Engineer: What surface does the binder cover on this target?

Analyst: It covers a patch made largely of loops, where acidic side chains lie among hydrophobic ones, on a DUF2442 domain-containing protein from Actinomycetota. Every structure and binding outcome here is a computational prediction, with nothing measured.

Engineer: The target sequence is: MRSTPLLVSATPTEGYGVHVVFEDGTAGDVDLSYLPDRGGVFAPLQDEEYFGRLRADAEAGTIVWPNDADIAPETLYAHARGRQAATA

The starting minibinder, our first template, is: MSEEEKEEMLEFLKMLLEKRGEITEEDISFFQKYMIKMRRNPSKFSKDELKLAINAYNYLKNEYGFSLSDGTDFFIEYLENQ

The two are predicted to dock like this:
């Protein structure tokens, strides 16, 4: 749980894309388009304007939306590592 | 988190388990916020206090059929495997 670097920033790009930067320098563009279809607390993300209201939350160490839905930090970091390796 | 914040969280979890009526979106938001705080420093909580969180999660998910966030699901699974 505590081995994952903390998220430093998260910036919406286009559609459901987000550029993320972690404290260890890992960075990448991640595709979060799978989240709205999960429903429940993620259902509001079907509205792209609502999706863009995400924040990098230091306490959570990951992306959080206004209704306090979040992504597991380990999952987000793994996505960023895969994307960083592909772009490097 | 402060001891005051911890006590507020525990009171909230007990309230959720005692509710027999309408669980609101605000209740779900507070629950997820508190799970983020607990996940940040789970060693501040006793085994019974962590079980209270697990019970509240299962109540919300099973009795009210509400999907929670990935972060919350992951944390509860971690607690259940300890």
């Amino acid at each position: 749980m505590r081995s994952t670097p903390l998220l430093v920033s998260a910036t919406p790009t286009e559609g459901y894309g987000v550029h993320v930067v972690f404290e260890d320098g890992t960075a990448g563009d991640v595709d979060l388009s799978y989240l709205p279809d999960r429903g429940g607390v993620f259902a509001p993300l079907q509205d792209e304007e609502y999706f863009g209201r995400l924040r990098a939350d230091a306490e959570a160490g990951t992306i959080v939306w206004p209704n306090d839905a979040d992504i597991a930090p380990e999952t987000l970091y793994a996505h960023a590592r895969g994307r960083q390796a592909a772009t490097a | 988190m402060s001891e005051e914040e911890k006590e507020e969280m525990l009171e909230f979890l007990k309230m959720l388990l005692e509710k027999r009526g309408e669980i609101t979106e605000e209740d779900i938001s507070f629950f997820q916020k508190y799970m983020i705080k607990m996940r940040r420093n789970p060693s501040k909580f006793s085994k019974d206090e962590l079980k209270l969180a697990i019970n509240a999660y299962n109540y919300l998910k099973n009795e009210y059929g509400f999907s929670l966030s990935d972060g919350t699901d992951f944390f509860i699974e971690y607690l259940e495997n300890q």

What happens with S67K/F75L?

Analyst: The binder's Ser67, in a loop, shares a backbone hydrogen bond with target Val41, while its Phe75, in helix 4, only grazes target Met1. Predicted binding is greatly reduced, and no reliable bound arrangement emerges. Either substitution could be responsible, and neither is kept.

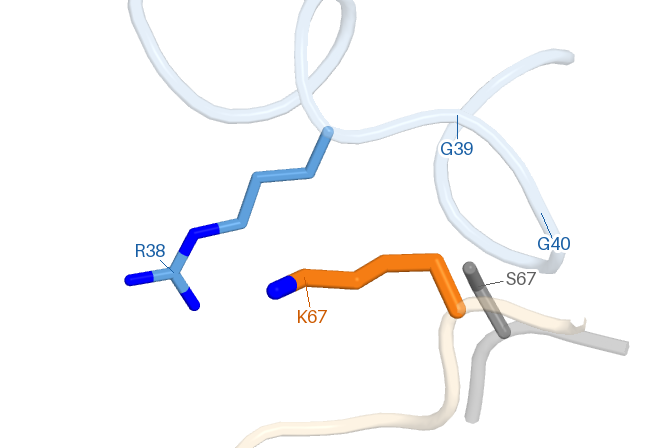
S67K is shown near target Arg38, Gly39 and Gly40, with the old side chain gray, the new one orange and target residues blue. Each close-up shows one of several predicted models, with close polar atoms joined by dashes; the text follows the consensus of the predictions, so the two can differ.

Engineer: What about F74S?

Analyst: Phe74, in binder helix 4, rests against target Met1, Ala72 and Glu74. This design comes out far ahead in the prediction and becomes the template. Serine hydrogen-bonds to target Glu74, suggesting that a polar group suits this acidic neighbor better than an aromatic ring. The gain comes despite binder Phe66 leaving target Val41, and the loss of a backbone hydrogen bond between binder Asp70 and target Asp70.

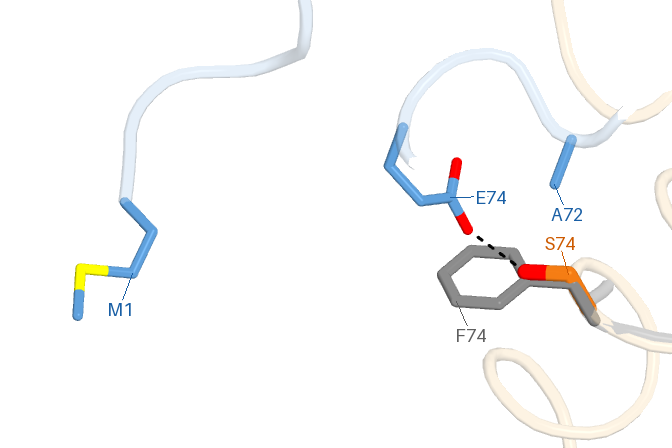
F74S is shown with target Met1, Ala72 and Glu74.

Engineer: How does K33Q compare with that template?

Analyst: Lys33, in binder helix 2, lies against target Asp68. Predicted binding is reduced, so lysine stays. Glutamine still touches Asp68 but is neutral, so it probably gives up a useful attraction to the carboxylate.

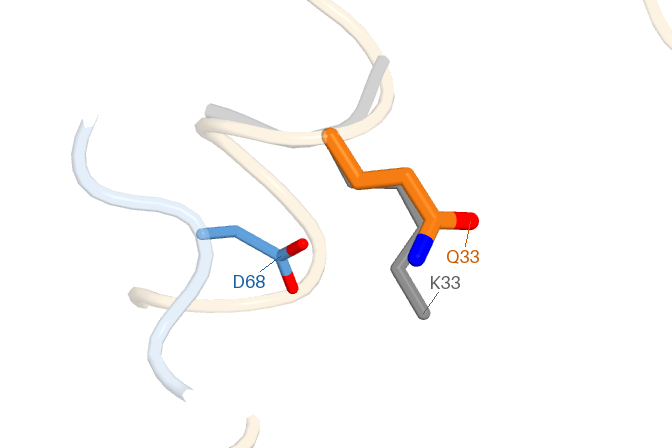
K33Q is shown beside target Asp68.

Engineer: And I36N, on the same helix?

Analyst: The binder's Ile36 nestles among target Glu59, Ala60, Val64 and Asp70. The design falls far behind in the prediction, with no dependable placement on the target. Isoleucine likely provides a hydrophobic anchor over Ala60 and Val64, where asparagine's polar amide would be costly to bury.

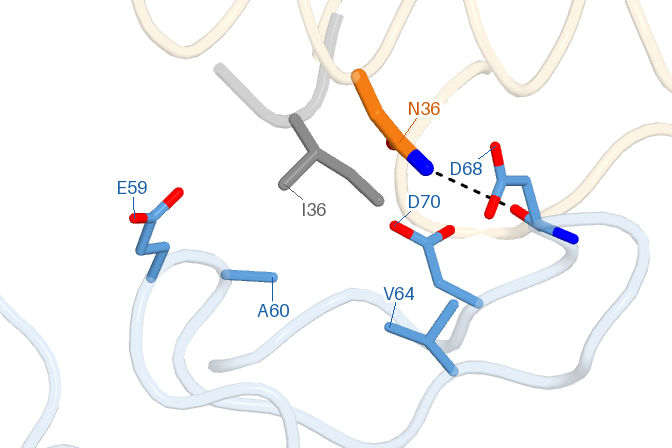
I36N is shown among target Glu59, Ala60, Val64, Asp68 and Asp70.

Engineer: What does T72S do?

Analyst: Thr72, in binder helix 4, has only glancing contact with target Asp70. Predicted binding is sharply reduced, and the complex becomes uncertain. So little contact does not explain the loss, though threonine's methyl group may help the binder hold its local shape.

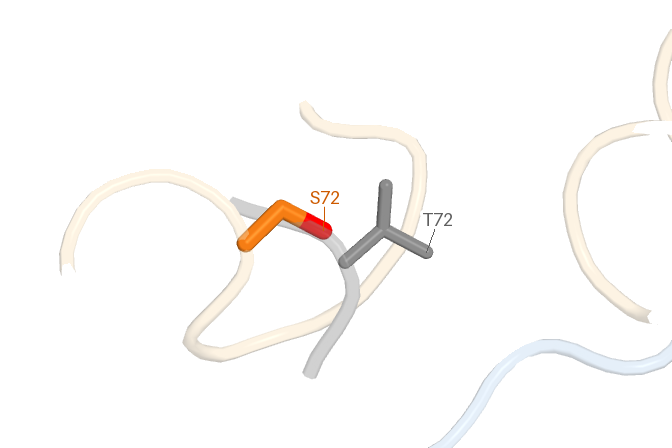
T72S is laid onto the template's pose, with no target residue close enough to draw.

Engineer: How about L68Q?

Analyst: Leu68, in the binder loop before helix 4, just brushes target Val41. This design comes out far behind, and the prediction cannot place it with confidence. Leucine may support the loop through hydrophobic packing within the binder, but its target contacts cannot establish that.

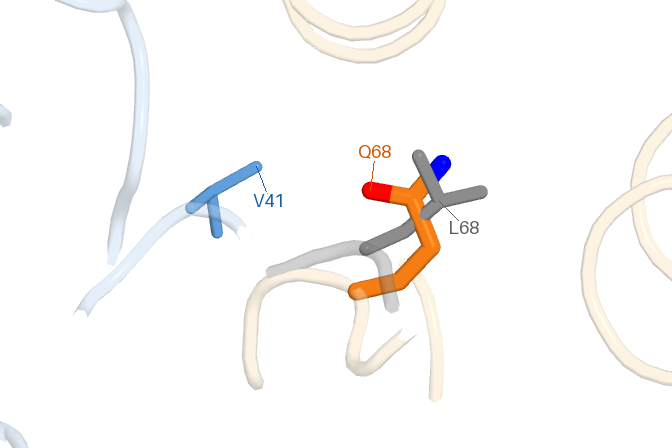
L68Q is shown near target Val41.

Engineer: Back at position 33, what happens with K33E?

Analyst: The template still has Lys33 against target Asp68. Predicted binding is greatly reduced. Glutamate puts a negative charge beside that aspartate, and repulsion probably outweighs a new contact from binder Phe66 to target Gly40 and the restored backbone bond between the chains' Asp70 residues. The order here fits electrostatics: positive is best, neutral worse and negative worst.

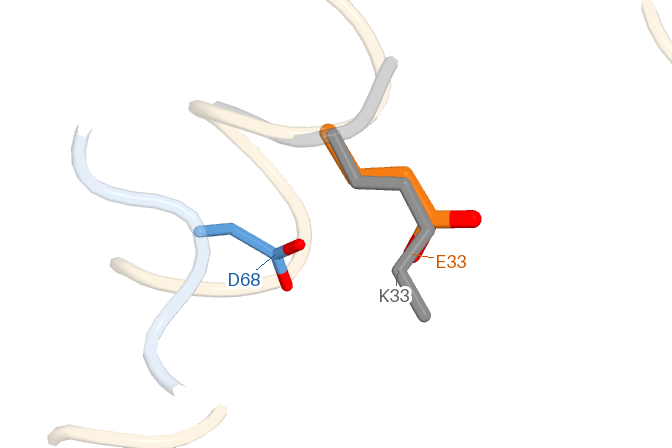
K33E is shown beside target Asp68.

Engineer: What about K37N/S69T?

Analyst: Binder Lys37 forms a salt bridge from helix 2 to target Glu59. In the loop, binder Ser69 fits against target Ala69 and Asp70, hydrogen-bonding to the latter. The pair lands far behind in the prediction, without a trustworthy complex. Asparagine removes a charge and threonine's extra methyl could crowd the loop, but their effects cannot be separated.

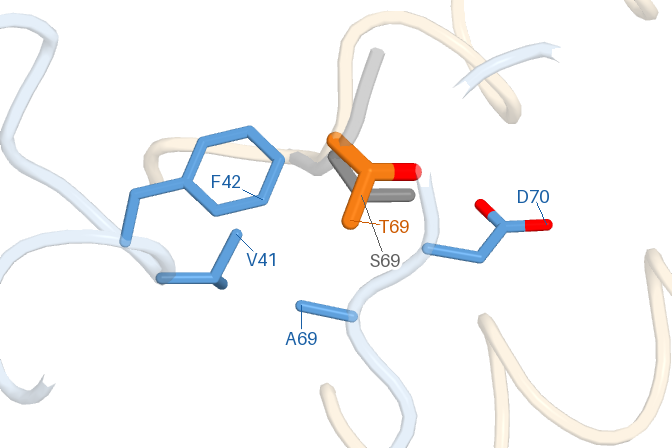
S69T is laid onto the template's pose beside target Val41, Phe42, Ala69 and Asp70.

Engineer: How does R40Y fare?

Analyst: Arg40, in binder helix 2, leans on target Glu59. Predicted binding is strongly reduced. Tyrosine keeps that contact but lacks the positive charge, a plausible cost beside glutamate. Elsewhere, binder Asp70 loses its hydrogen bond to the backbone of target Ala72 and regains its backbone bond with target Asp70.

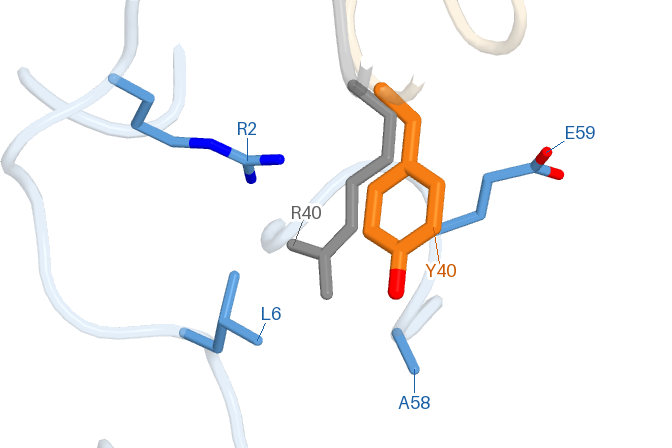
R40Y is shown with target Arg2, Leu6, Ala58 and Glu59.

Engineer: And E63K?

Analyst: Glu63, in binder helix 3, makes no lasting contact with the target. The design comes out behind in the prediction. Lysine makes none either, and although binder Phe66 gains contact with target Gly40, the interface offers no clear reason for the decline.

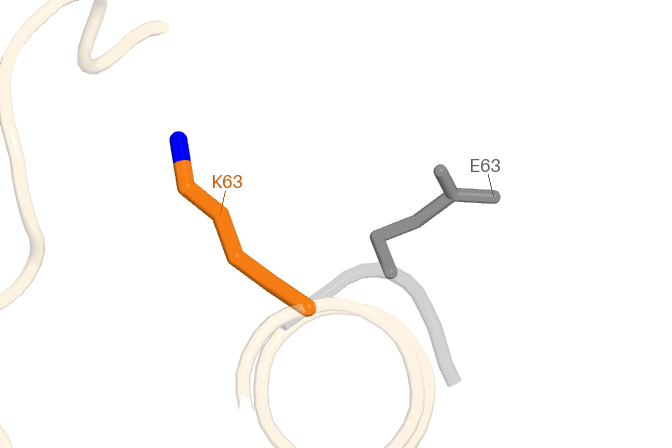
E63K is shown with no target residue close enough to draw.

Engineer: What does D70E change?

Analyst: The binder's Asp70, in helix 4, touches target Phe42 and Ala72 and hydrogen-bonds to the Ala72 backbone. Predicted binding is essentially unchanged, so the template keeps aspartate. The longer glutamate forms a salt bridge with target Arg38 and lies against Phe42 and Thr75, but lets go of Ala72. The gains and losses appear to cancel.

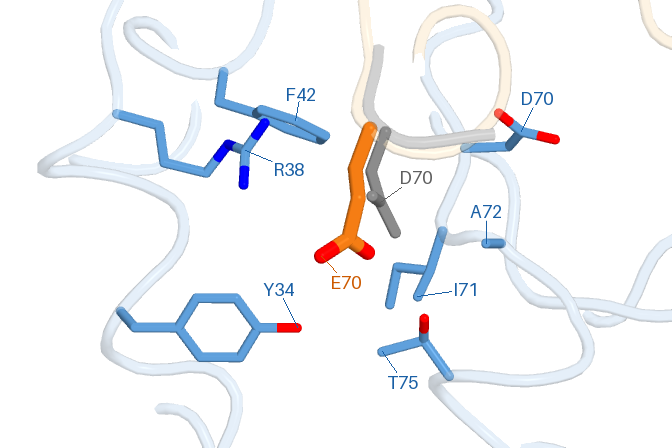
D70E is shown with target residues including Arg38, Phe42, Ala72 and Thr75.

Engineer: What happens with E22K/S67K?

Analyst: Binder Glu22 is a loop residue with no persistent target partner, and binder Ser67 has its backbone bond to target Val41. Predicted binding is improved, and both substitutions join F74S in the template. Lys22 finds no steady partner, Lys67 keeps the backbone bond, and binder Asp70 now touches target Arg38. Added positive charge may suit the acidic target, though neither substitution can be credited alone. Lys67 being tolerated casts suspicion on F75L in the earlier pair, but the surrounding sequence differs.

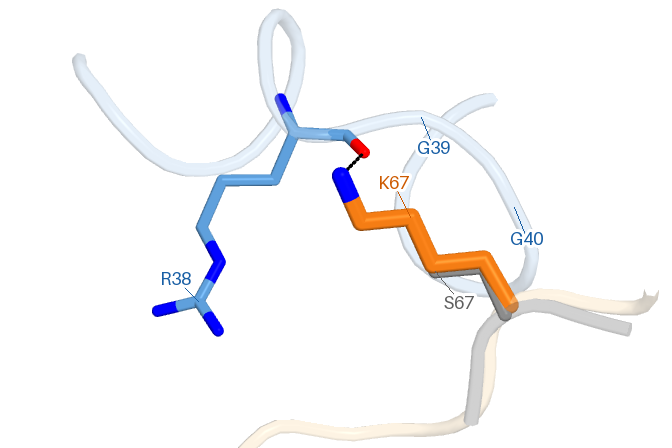
S67K is shown near target Arg38, Gly39 and Gly40.

Engineer: How does R39Y do on this template?

Analyst: From helix 2, binder Arg39 forms a salt bridge with target Asp70, hydrogen-bonds to the Ala60 backbone and touches Pro73. The design drops far behind in the prediction, leaving its position on the target unresolved. Tyrosine probably cannot replace arginine's combination of reach, charge and hydrogen-bond donors.

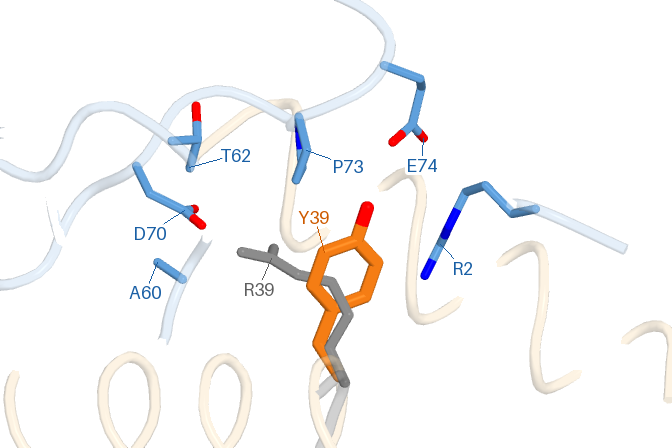
R39Y is laid onto the template's pose near target residues including Ala60, Asp70 and Pro73.

Engineer: And S29Q/I36M?

Analyst: Ser29, in binder helix 2, hydrogen-bonds to target Asp68 and the backbone of Asn67. Binder Ile36 occupies its patch around target Ala60 and Val64. Predicted binding is greatly reduced, with no convincing bound structure. Both replacements are longer and more flexible, so either might spoil a close fit.

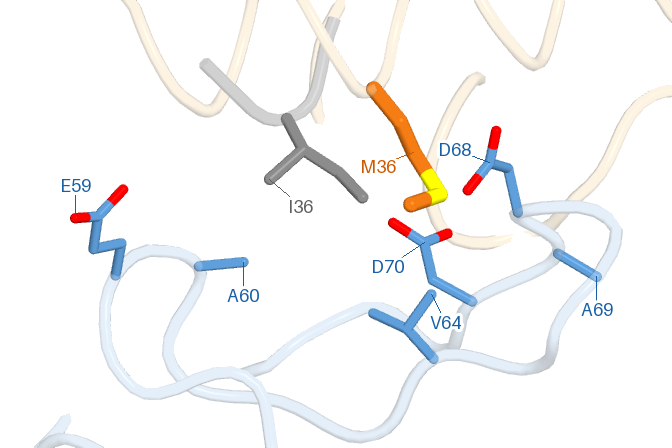
I36M is shown among target residues including Glu59, Ala60, Val64 and Asp70.

Engineer: What about Q32R/K67Y?

Analyst: Gln32, in binder helix 2, contacts target Val41 and Asp68 and hydrogen-bonds to the Asn67 backbone. Binder Lys67 pairs with Val41 through the backbone. This design finishes far behind in the prediction, and its contacts are too uncertain to read. Arginine may be too long for its site, or tyrosine may disturb the loop.

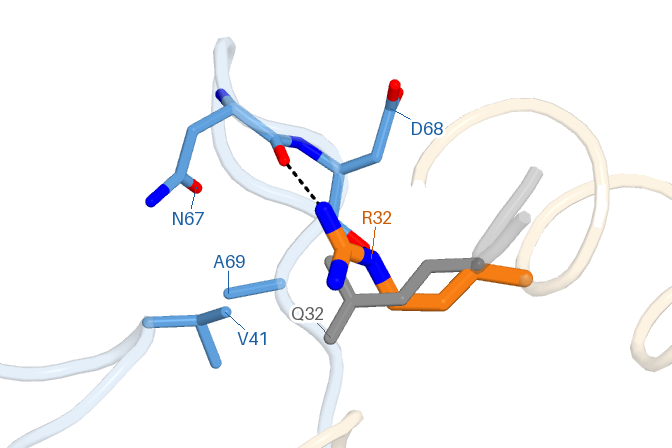
Q32R is shown with target Val41, Asn67, Asp68 and Ala69.

Engineer: What is the result of K19Y?

Analyst: Lys19 sits in a binder loop without regular target contact. Predicted binding is heavily reduced, and the binder has no well-defined placement. The template's contacts do not account for this.

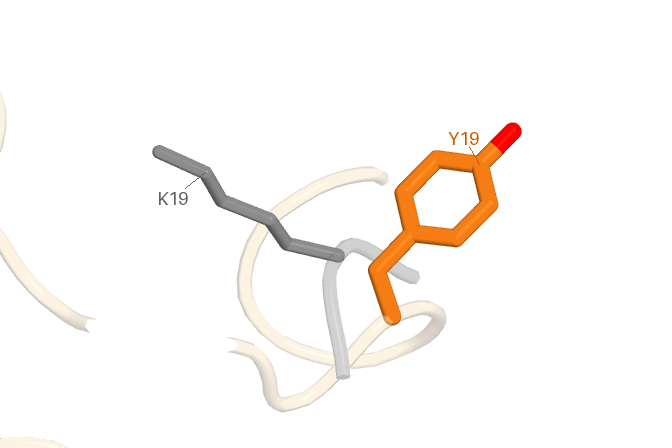
K19Y is shown with no target residue near enough to include.

Engineer: How about S74K?

Analyst: Binder Ser74 hydrogen-bonds to target Glu74. The design comes out ahead in the prediction and becomes the template. Lysine gives up that bond and lies against target Ala72, while binder Asp70 recovers its backbone bond with target Asp70 and adds a hydrogen bond to Thr75. Lysine may combine some of phenylalanine's packing with a polar tip suited to the acidic surroundings, although no salt bridge to Glu74 appears.

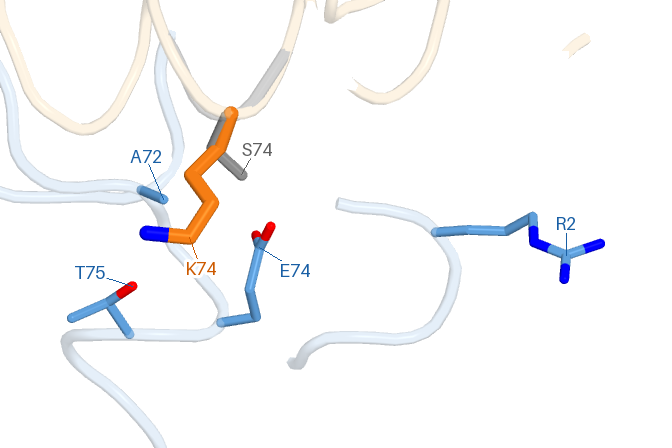
S74K is shown with target Arg2, Ala72, Glu74 and Thr75.

Engineer: And E80K, farther along helix 4?

Analyst: Binder Glu80 has no stable contact with the target. Predicted binding is greatly reduced. Lysine has none either, and the backbone bond between the chains' Asp70 residues disappears. The effect is presumably indirect and, as with E63K, it argues against adding positive charge indiscriminately.

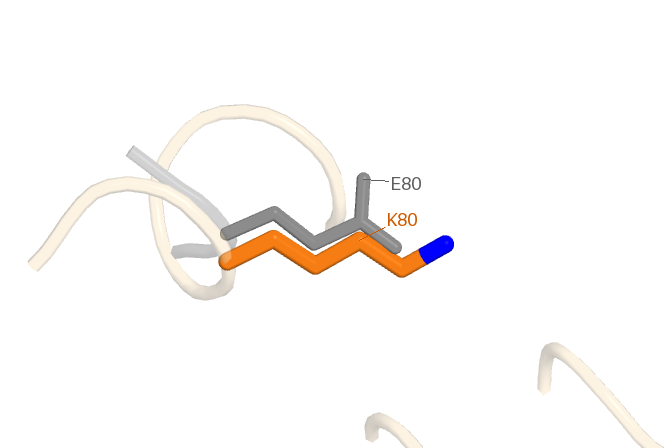
E80K is shown with no target residue close enough to draw.

Engineer: What does G71A do?

Analyst: Gly71, in binder helix 4, uses its backbone to hydrogen-bond with target Asp70. The design comes out far behind in the prediction. Alanine touches target Ala72 and loses that bonding, suggesting that even a methyl group obstructs the close approach. Binder Gln32 trades target Val41 and Asn67 for a bond to the Asp68 backbone, binder Ser69 gains one to the target's Asp70 backbone, and binder Ile36 leaves target Glu59.

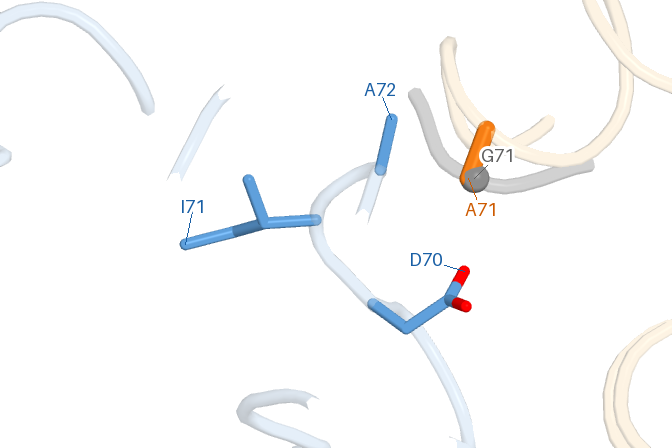
G71A is shown with target Asp70, Ile71 and Ala72.

Engineer: Which design is best overall?

Analyst: It is the one carrying E22K/S67K/F74K, with position 74 reached by way of serine. Its predicted binding is greatly improved over the start, and its interface is modelled with confidence.

Its sequence is: MSEEEKEEMLEFLKMLLEKRGKITEEDISFFQKYMIKMRRNPSKFSKDELKLAINAYNYLKNEYGFKLSDGTDKFIEYLENQ

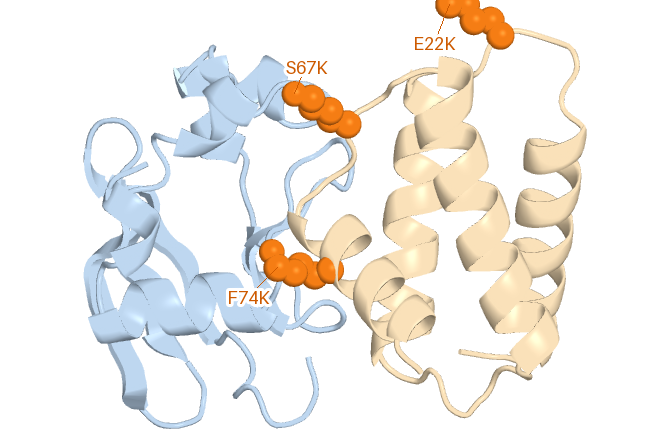
The final complex shows the target in pale blue and the binder in pale orange, with side chains that differ from the start as orange spheres.

Engineer: So what does this target want from a binder?

Analyst: The predictions favor a helix 2 with hydrophobic Ile36 over target Ala60 and Val64, surrounded by positive side chains: Lys33 by target Asp68, Lys37 and Arg40 by target Glu59, and Arg39 by target Asp70. The binder's polar Ser29 and Gln32 add hydrogen bonds around target Asn67. The case for Ser29, Gln32, Lys37 and the loop's Ser69 rests on contacts and paired substitutions only.

They also favor a close backbone fit through binder positions 67 to 71, with a small serine at 69, either acidic residue at 70 near target Arg38, and glycine at 71. At binder position 74, lysine leads serine, which far outdoes phenylalanine, and lysines at 22 and 67 help as a pair.

They disfavor a negative charge at binder position 33, a polar amide at 36, tyrosine in place of the interface arginines, and added bulk at 71. Nor is a residue free to change because it has little target contact: the substitutions at binder Lys19, Glu63, Leu68, Thr72 and Glu80 all reduce predicted binding.